A nanobody against an Arthrobacter META domain-containing protein

The target is a META domain-containing protein from Arthrobacter: MRTRFTFLALALLLGAAACAADPGGSGSPASPDDSGSGGPSPSSSAAGSAAGTWGNPENTREPSLELHEDGRLTGTDGCNRLMGQWALEEGKVIFKEVAMTMMACPDVDQWLASAVSAVPAADTLLVYDGAGNEIGTLTR

The starting binder is a nanobody, numbered sequentially along its chain: QVQLQESGGGLVQAGGSLRLSCAVSGITSSDYIMYWYRQAPGKQRELVAIISSDGSTNYADSAKGRFTISRDNTKNTVYLQMDNLKPEDTAVYYCNAFRDYDDYWGQGTQVTVSS

Backbone model:
Amino acid sequence: MRTRFTFLALALLLGAAACAADPGGSGSPASPDDSGSGGPSPSSSAAGSAAGTWGNPENTREPSLELHEDGRLTGTDGCNRLMGQWALEEGKVIFKEVAMTMMACPDVDQWLASAVSAVPAADTLLVYDGAGNEIGTLTR
Amino acid sequence: QVQLQESGGGLVQAGGSLRLSCAVSGITSSDYIMYWYRQAPGKQRELVAIISSDGSTNYADSAKGRFTISRDNTKNTVYLQMDNLKPEDTAVYYCNAFRDYDDYWGQGTQVTVSS
């Protein structure tokens, strides 16, 4: 039954001695036992603000990326499926070991296939090739 | 040996202007994505402006309309023109050259905007 855990209040540390009676007070919302979780510590802090979906994956004829929090990359350039890895380094997204399927789509601009790095800027991902040219953007 | 040397920082009143320079040696700046970043005390370093190898420019929302990044290839130098400065623009400004796995940083120049 214990699906709850009460680790949070430890940040206030020391306080107390040992056997202090500790009722839940009402008042400011900071009760520990029914312990209010302090402000949520976003578990995505390791991935930063770049993780998530860029573009619209429901539209398979347009480019999209999923930057998974575990460092995996999946997506499409509008024609071929992409898979690989990514990392965030000094606010830059670095694409690593990206592989793709090998279909031909003569009416699709597959610009995302050339991506080497990107920069998240608000709701836009600015994408660059290996020569440092901006080759496109994805929105979320 | 690659070096990025920022200059042009200083103290300025709100509403004023400064032009930062990043002198680049050891590489050709137009072969790289050139960035300006800034870091205020106690804050994370944040993007300010980008100029790509082909000359495309992009800006953080906080800089749009006030800041202009440019490059002079004959001097191998990147500039950040900062107009209508605000106290919240106070930070150390860093130049960065990035391409593939090359990641070079300058030492930074202090900009202080007094109200």
């Amino acid at each position: 039954m214990r699906t709850r855990f009460t680790f949070l209040a430890l940040a206030l540390l020391l306080g107390a001695a040992a056997c202090a009676a500790d009722p839940g007070g009402s008042g400011s919302p900071a009760s520990p036992d029914d312990s209010g979780s302090g402000g949520p510590s976003p578990s995505s802090s390791a991935a930063g603000s770049a993780a998530g979906t860029w573009g619209n994956p429901e539209n398979t004829r347009e480019p999209s990326l999923e930057l998974h929090e575990d460092g995996r990359l999946t997506g499409t350039d509008g024609c071929n499926r992409l898979m690989g890895q990514w990392a965030l380094e000094e606010g830059k997204v670095i694409f690593k070991e990206v592989a793709m399927t090998m279909m031909a789509c003569p009416d699709v601009d597959q610009w995302l296939a050339s991506a080497v790095s990107a920069v998240p800027a608000a709701d836009t991902l600015l994408v660059y090739d290996g020569a440092g040219n901006e080759i496109g953007t994805l929105t979320r | 040996q690659v070096q990025l040397q920022e200059s042009g920082g200083g103290l300025v009143q709100a509403g004023g202007s400064l032009r930062l320079s990043c002198a680049v040696s050891g590489i050709t700046s137009s072969d790289y994505i050139m960035y300006w970043y800034r870091q205020a005390p106690g804050k994370q370093r944040e993007l300010v402006a980008i100029i790509s190898s082909d000359g495309s420019t992009n800006y953080a929302d906080s800089a749009k309309g006030r800041f202009t990044i440019s490059r002079d290839n004959t001097k191998n130098t990147v500039y950040l023109q900062m107009d209508n400065l605000k106290p919240e623009d106070t930070a150390v400004y860093y130049c960065n050259a990035f391409r593939d796995y090359d990641d070079y940083w300058g030492q930074g120049t202090q900009v202080t905007v007094s109200s």

All structures and binding changes described here are computational predictions, not experimental observations.

Round 1 makes three mutations in the starting binder, the first reference: D54->S and N58->L in CDR2, and F98->D in CDR3. Predicted binding is greatly reduced, and the variant cannot be placed reliably. Leucine cannot keep the hydrogen bond from N58 to target E134, and aspartate puts a charge where F98 lay against target K92 and I94. Either may be costly, but their effects are not separated.

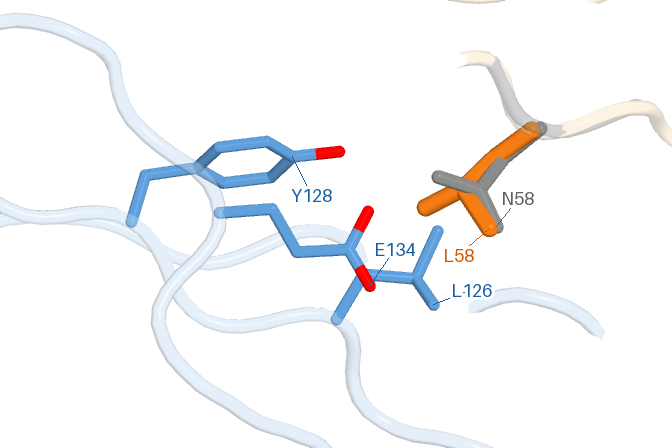
N58->L overlaid on the reference pose, with the old side chain gray, the new one orange and target L126, Y128 and E134 blue. Dashes in these pictures mark polar contacts in a single prediction; the description keeps to bonds found in a majority of the models.

Round 2 combines I33->L in CDR1, S53->D in CDR2 and N96->S in CDR3. The modelled interface deteriorates severely, leaving no dependable pose. In the reference, I33 rests on target Y128 and G132, S53 hydrogen-bonds to the target backbone at A131 and G132, and N96 bonds to target K92. A change of shape, an added charge or a shorter reach could each be responsible.

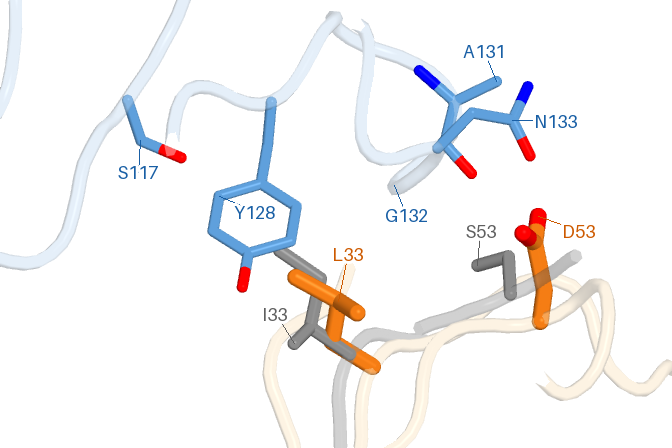
I33->L and S53->D overlaid on the reference pose, near target Y128, A131, G132 and N133.

Round 3 introduces M34->V, N58->H and D100->G, one in each CDR. Predicted affinity increases, and this variant becomes the reference. H58 gives up the hydrogen bond to target E134 but lies against target A121 as well as L126. Where D100 only grazed target V116 and G130, G100 forms a main-chain hydrogen bond with G130, perhaps because glycine lets the loop approach more closely. Binder position 34 makes no lasting contact before or after.

Elsewhere, binder D31 meets target A131 and binder S53 gains bonds to the backbone of target G132 and N133, while binder Y35 and D54 lose touch with target V119 and N133, respectively. A better fit to the target's G130 to N133 loop may explain the gain, though no single mutation can be credited.

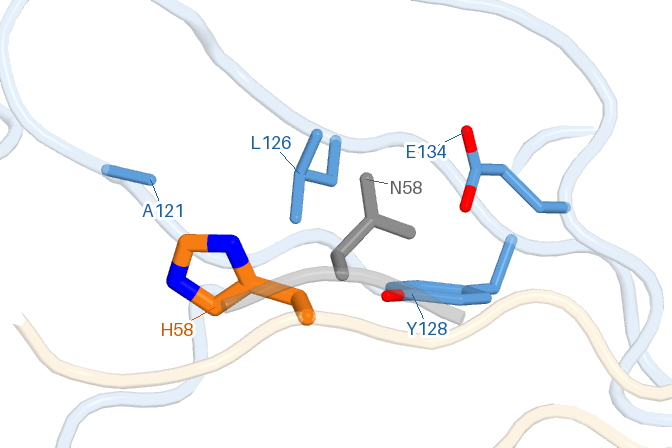
N58->H with target A121, L126, Y128 and E134.

Round 4 tests S52->N in CDR2, and predicted affinity decreases sharply. Asparagine keeps serine's contact with target Y128 and adds hydrogen bonds to target Y128 and E134. Despite these and other gains, binder D31 leaves target A131, and framework Y37 loses its packing and hydrogen bond with target E90. The larger side chain may win local bonds at the expense of the wider fit.

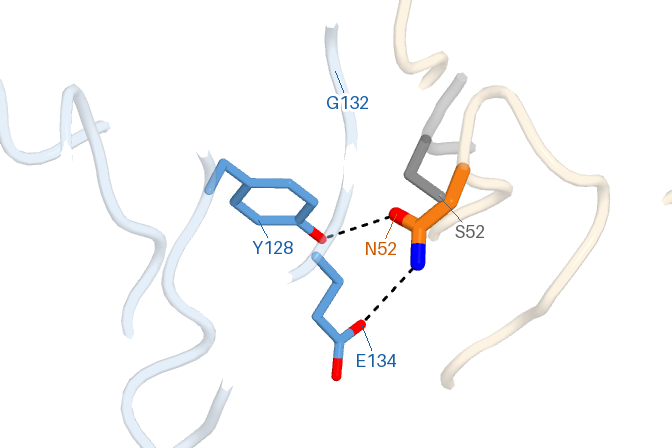
S52->N with target Y128, G132 and E134.

In round 5, Y101->V in CDR3 is far inferior by the score and yields no reliable pose. The tyrosine lies on target I94 and V116 and hydrogen-bonds to the backbone of target F95. Valine is hydrophobic too, but it has no hydroxyl and is probably too short to cover this patch.

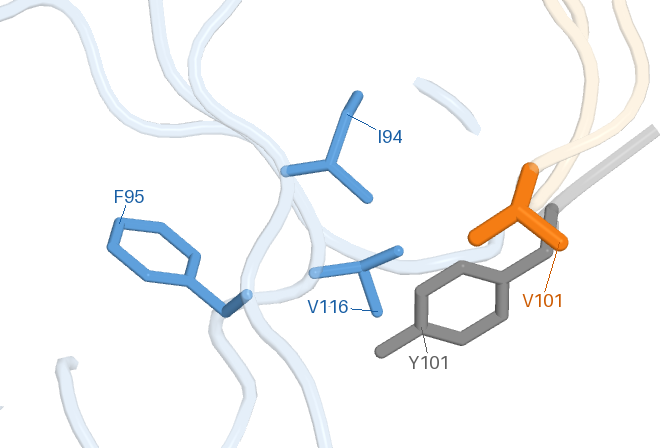
Y101->V with target I94, F95 and V116.

Round 6 brings together Y35->L in CDR1, S52->F and Y101->S. Predicted binding is strongly reduced, and the binder's placement becomes uncertain. The rings that met target K92 (from Y35) and target I94 and V116 (from Y101) are gone, while a bulky one replaces the serine beside target Y128. Both lost packing and crowding are plausible causes.

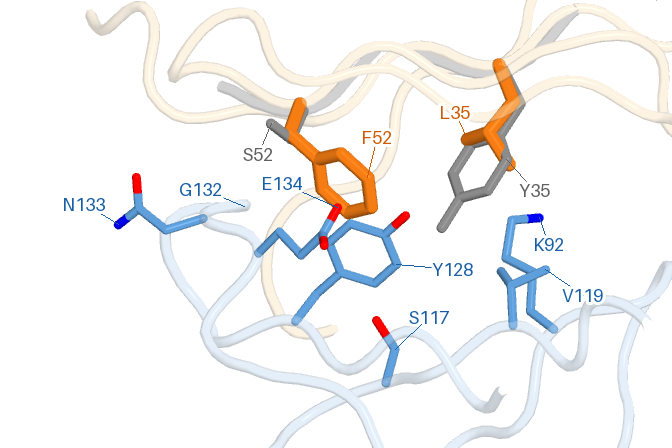
S52->F and Y35->L overlaid on the reference pose, near target K92, V119, Y128 and E134.

With S53->P in round 7, the modelled interface deteriorates greatly. The serine hydrogen-bonds to the backbone of target A131, G132 and N133, and to the N133 side chain. Proline, which has neither a hydroxyl nor a backbone NH, merely rests on G132. Neighbouring binder S52 and S56 also lose their contacts with target Y128 and E134, suggesting that S53 anchors this stretch of CDR2.

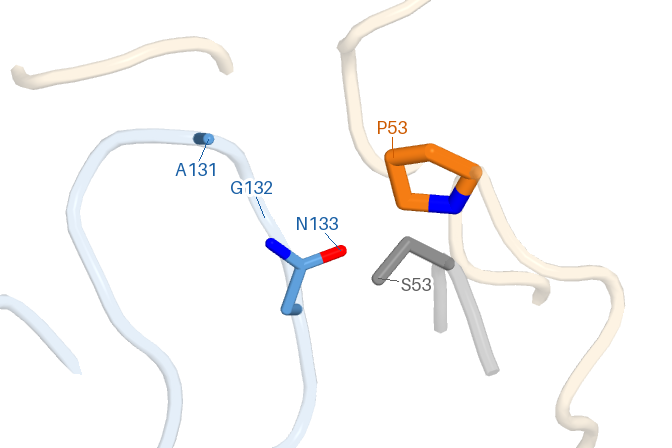
S53->P with target A131, G132 and N133.

Round 8 makes D31->H in CDR1, and predicted binding is reduced. Both side chains sit against target A131 and nothing changes elsewhere, so the contacts do not explain the loss.

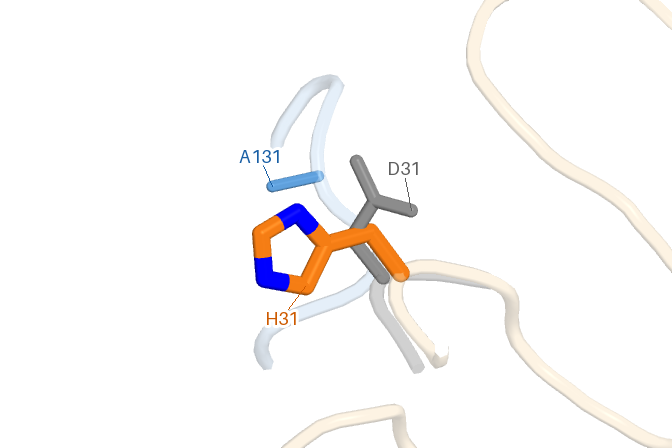
D31->H with target A131.

Round 9 joins Y32->W and I33->P in CDR1 with S56->N in CDR2. Predicted affinity decreases steeply. P33 still meets target Y128 and G132, but W32 has no stable partner and N56 only brushes target E134. The binder shifts, trading several packing contacts for others, possibly because proline constrains the CDR1 backbone.

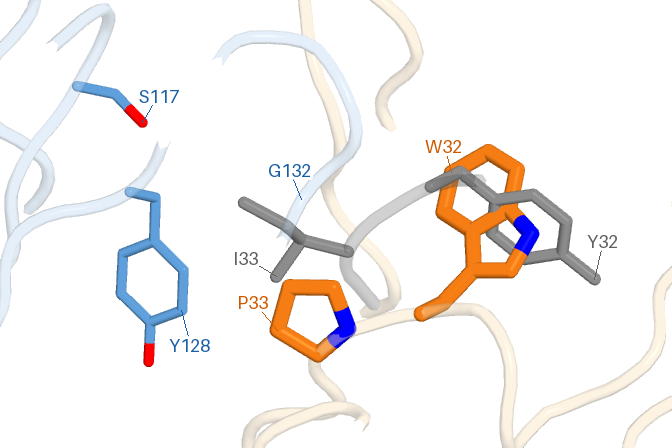
I33->P and Y32->W with target S117, Y128 and G132.

The round 10 variant carries S52->V, H58->F and Y101->F and is much inferior by the score, with no trustworthy pose. Each mutation removes a polar group from the interface: beside target Y128, over target A121 and L126, and near the backbone of target F95, respectively. Keeping a ring at binder position 101 does not rescue the combination, but the value of its hydroxyl is not isolated.

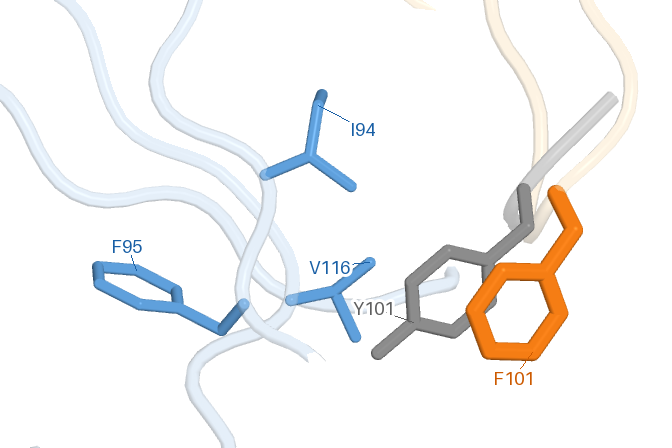
Y101->F overlaid on the reference pose, near target I94, F95 and V116.

Round 11 tests H58->M alone. Predicted binding is greatly reduced, and no convincing pose emerges. Methionine might seem suited to target A121 and L126, which the histidine touches, but the acidic target E134 is also close. The site may therefore need a side chain that offers polarity as well as packing, consistent with the losing combinations that put leucine or phenylalanine here.

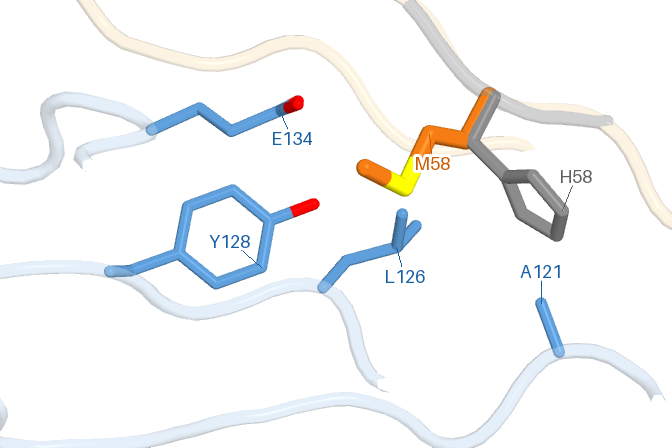
H58->M overlaid on the reference pose, near target A121, L126 and E134.

Round 12 makes F98->M in CDR3. The modelled interface improves, and the mutation is carried forward in the new reference. Phenylalanine lay against target K92 and I94, whereas methionine keeps I94 and reaches target S117. A flexible nonpolar chain may follow the surface of these strands better than a rigid ring. The gain comes even though binder Y37 loses its hydrogen bond to target K92.

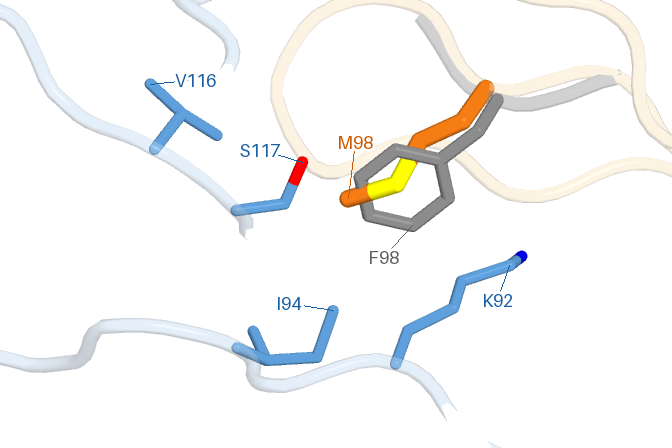
F98->M with target K92, I94, V116 and S117.

In round 13, Y101->I causes a large decrease in predicted affinity. Tyrosine covers target I94, F95 and V116 and bonds to the F95 backbone, but isoleucine reaches only I94. Binder M98 also moves from target S117 to K92. As with valine, hydrophobicity without reach appears insufficient.

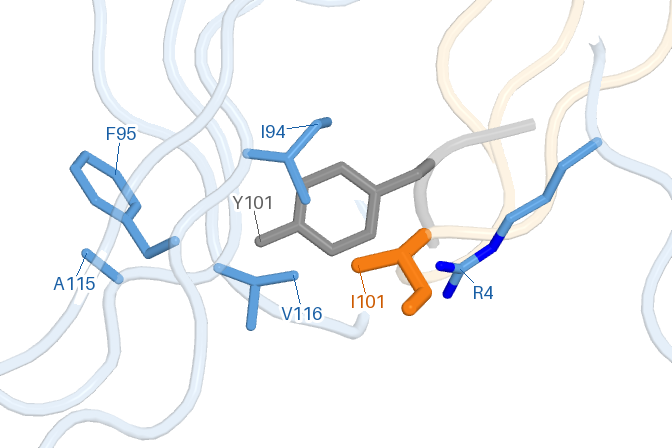
Y101->I with target I94, F95, A115 and V116.

Round 14 introduces Y35->H, and the modelled interface deteriorates sharply. Both rings rest on target K92, so the contacts give no explanation. The smaller, more polar histidine may simply cover the lysine's hydrocarbon stem less well.

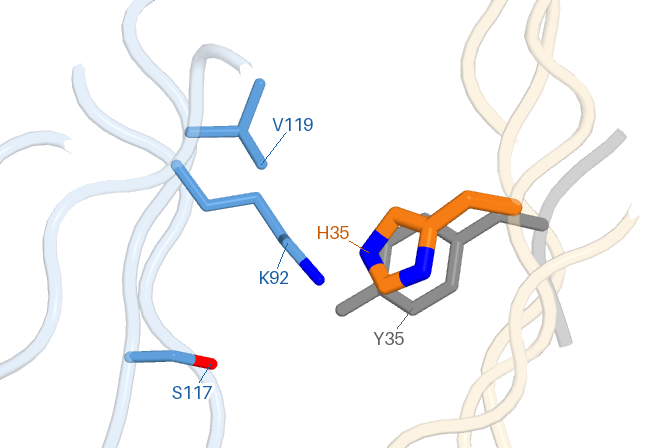
Y35->H with target K92, S117 and V119.

Round 15 combines S52->N with Y101->R and D103->N in CDR3. Predicted binding is strongly reduced. Arginine preserves much of the tyrosine's role, including the bond to target F95, and N52 again bonds to target Y128 and E134. However, the salt bridge from D103 to target K92 gives way to a hydrogen bond with the backbone of target E89. The pose shifts, parting binder Y37 from target E90 and binder I50 from target V119. Since S52->N was already damaging alone, the loss cannot be assigned to the salt bridge.

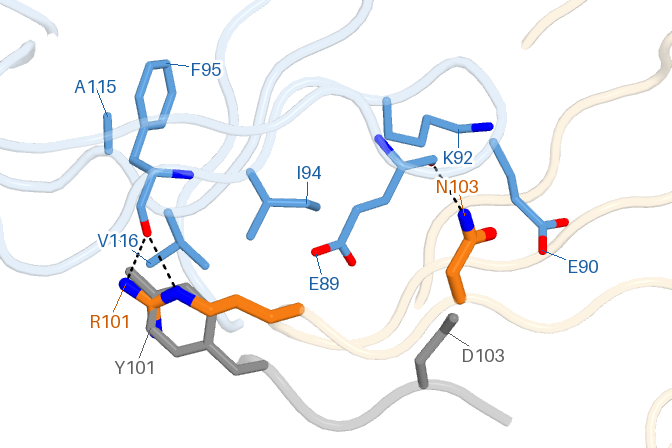
Y101->R and D103->N with target E89, K92, I94, F95 and V116.

Round 16 tests H58->R. Predicted binding is essentially unchanged, and the reference keeps histidine. Arginine stays against target L126 and adds a salt bridge to target E134. That gain may be offset along CDR2, where S52 loses target Y128, S53 its bond to the backbone of target N133, and S56 its contact with E134.

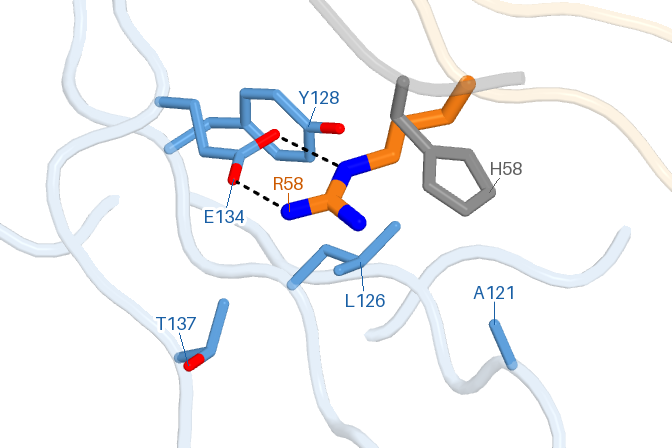
H58->R with target L126, Y128 and E134.

In round 17, Y35->W is far inferior by the score. Tryptophan still lies on target K92, and again the contacts do not account for the result. With both a smaller and a larger ring disfavored, the site seems to suit tyrosine's particular shape.

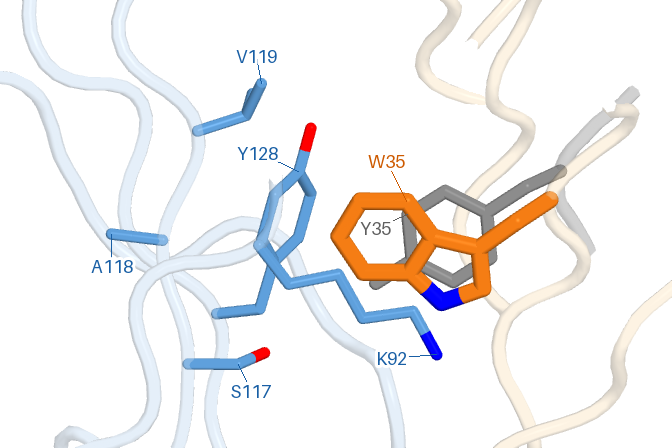
Y35->W with target K92, S117, V119 and Y128.

The best design is the reference from round 12, which carries M34->V, N58->H, F98->M and D100->G. Its interface is modelled with confidence, and its predicted binding is greatly improved over the start.

Its sequence is: QVQLQESGGGLVQAGGSLRLSCAVSGITSSDYIVYWYRQAPGKQRELVAIISSDGSTHYADSAKGRFTISRDNTKNTVYLQMDNLKPEDTAVYYCNAMRGYDDYWGQGTQVTVSS

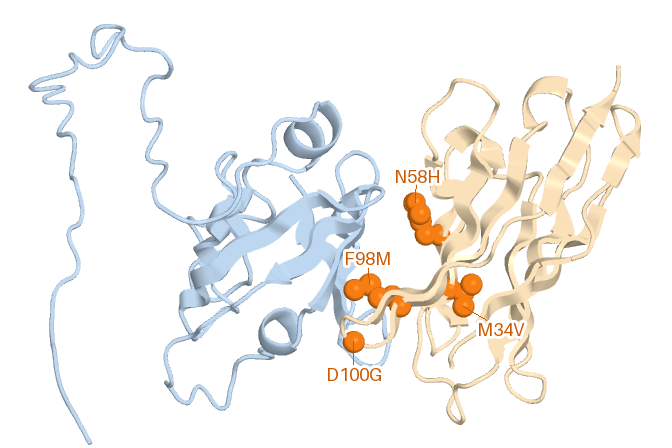
The final complex, with the target pale blue, the binder pale orange and the side chains that differ from the start as orange spheres.

Against the target's strands, the predictions favor a tyrosine at binder position 101, spanning target I94, F95 and V116 and bonding to the backbone, with a flexible methionine at 98 beside it. Target K92 is held by binder Y35, N96 and D103, and target E90 by framework Y37, R45 and W105. Binder I33 and I50 add nonpolar packing on target Y128 and V119. Among these supporting positions, only 35 is tested alone, and it prefers tyrosine.

Along the target's G130 to E134 loop, the predictions favor small binder residues: serine at 52 beside target Y128, serine at 53 bonding to the backbone, and glycine at 100, though the glycine arrives with other mutations. Aspartate is preferred to histidine at binder position 31, and position 58 suits a polar side chain that can also lie on target L126, such as histidine or arginine. The changes to avoid in the binder are branched aliphatic residues at 101, histidine or tryptophan at 35, added bulk at 52, proline at 53 and purely nonpolar residues at 58. In these models, an extra hydrogen bond or salt bridge is no assurance of a gain when existing contacts are lost with it.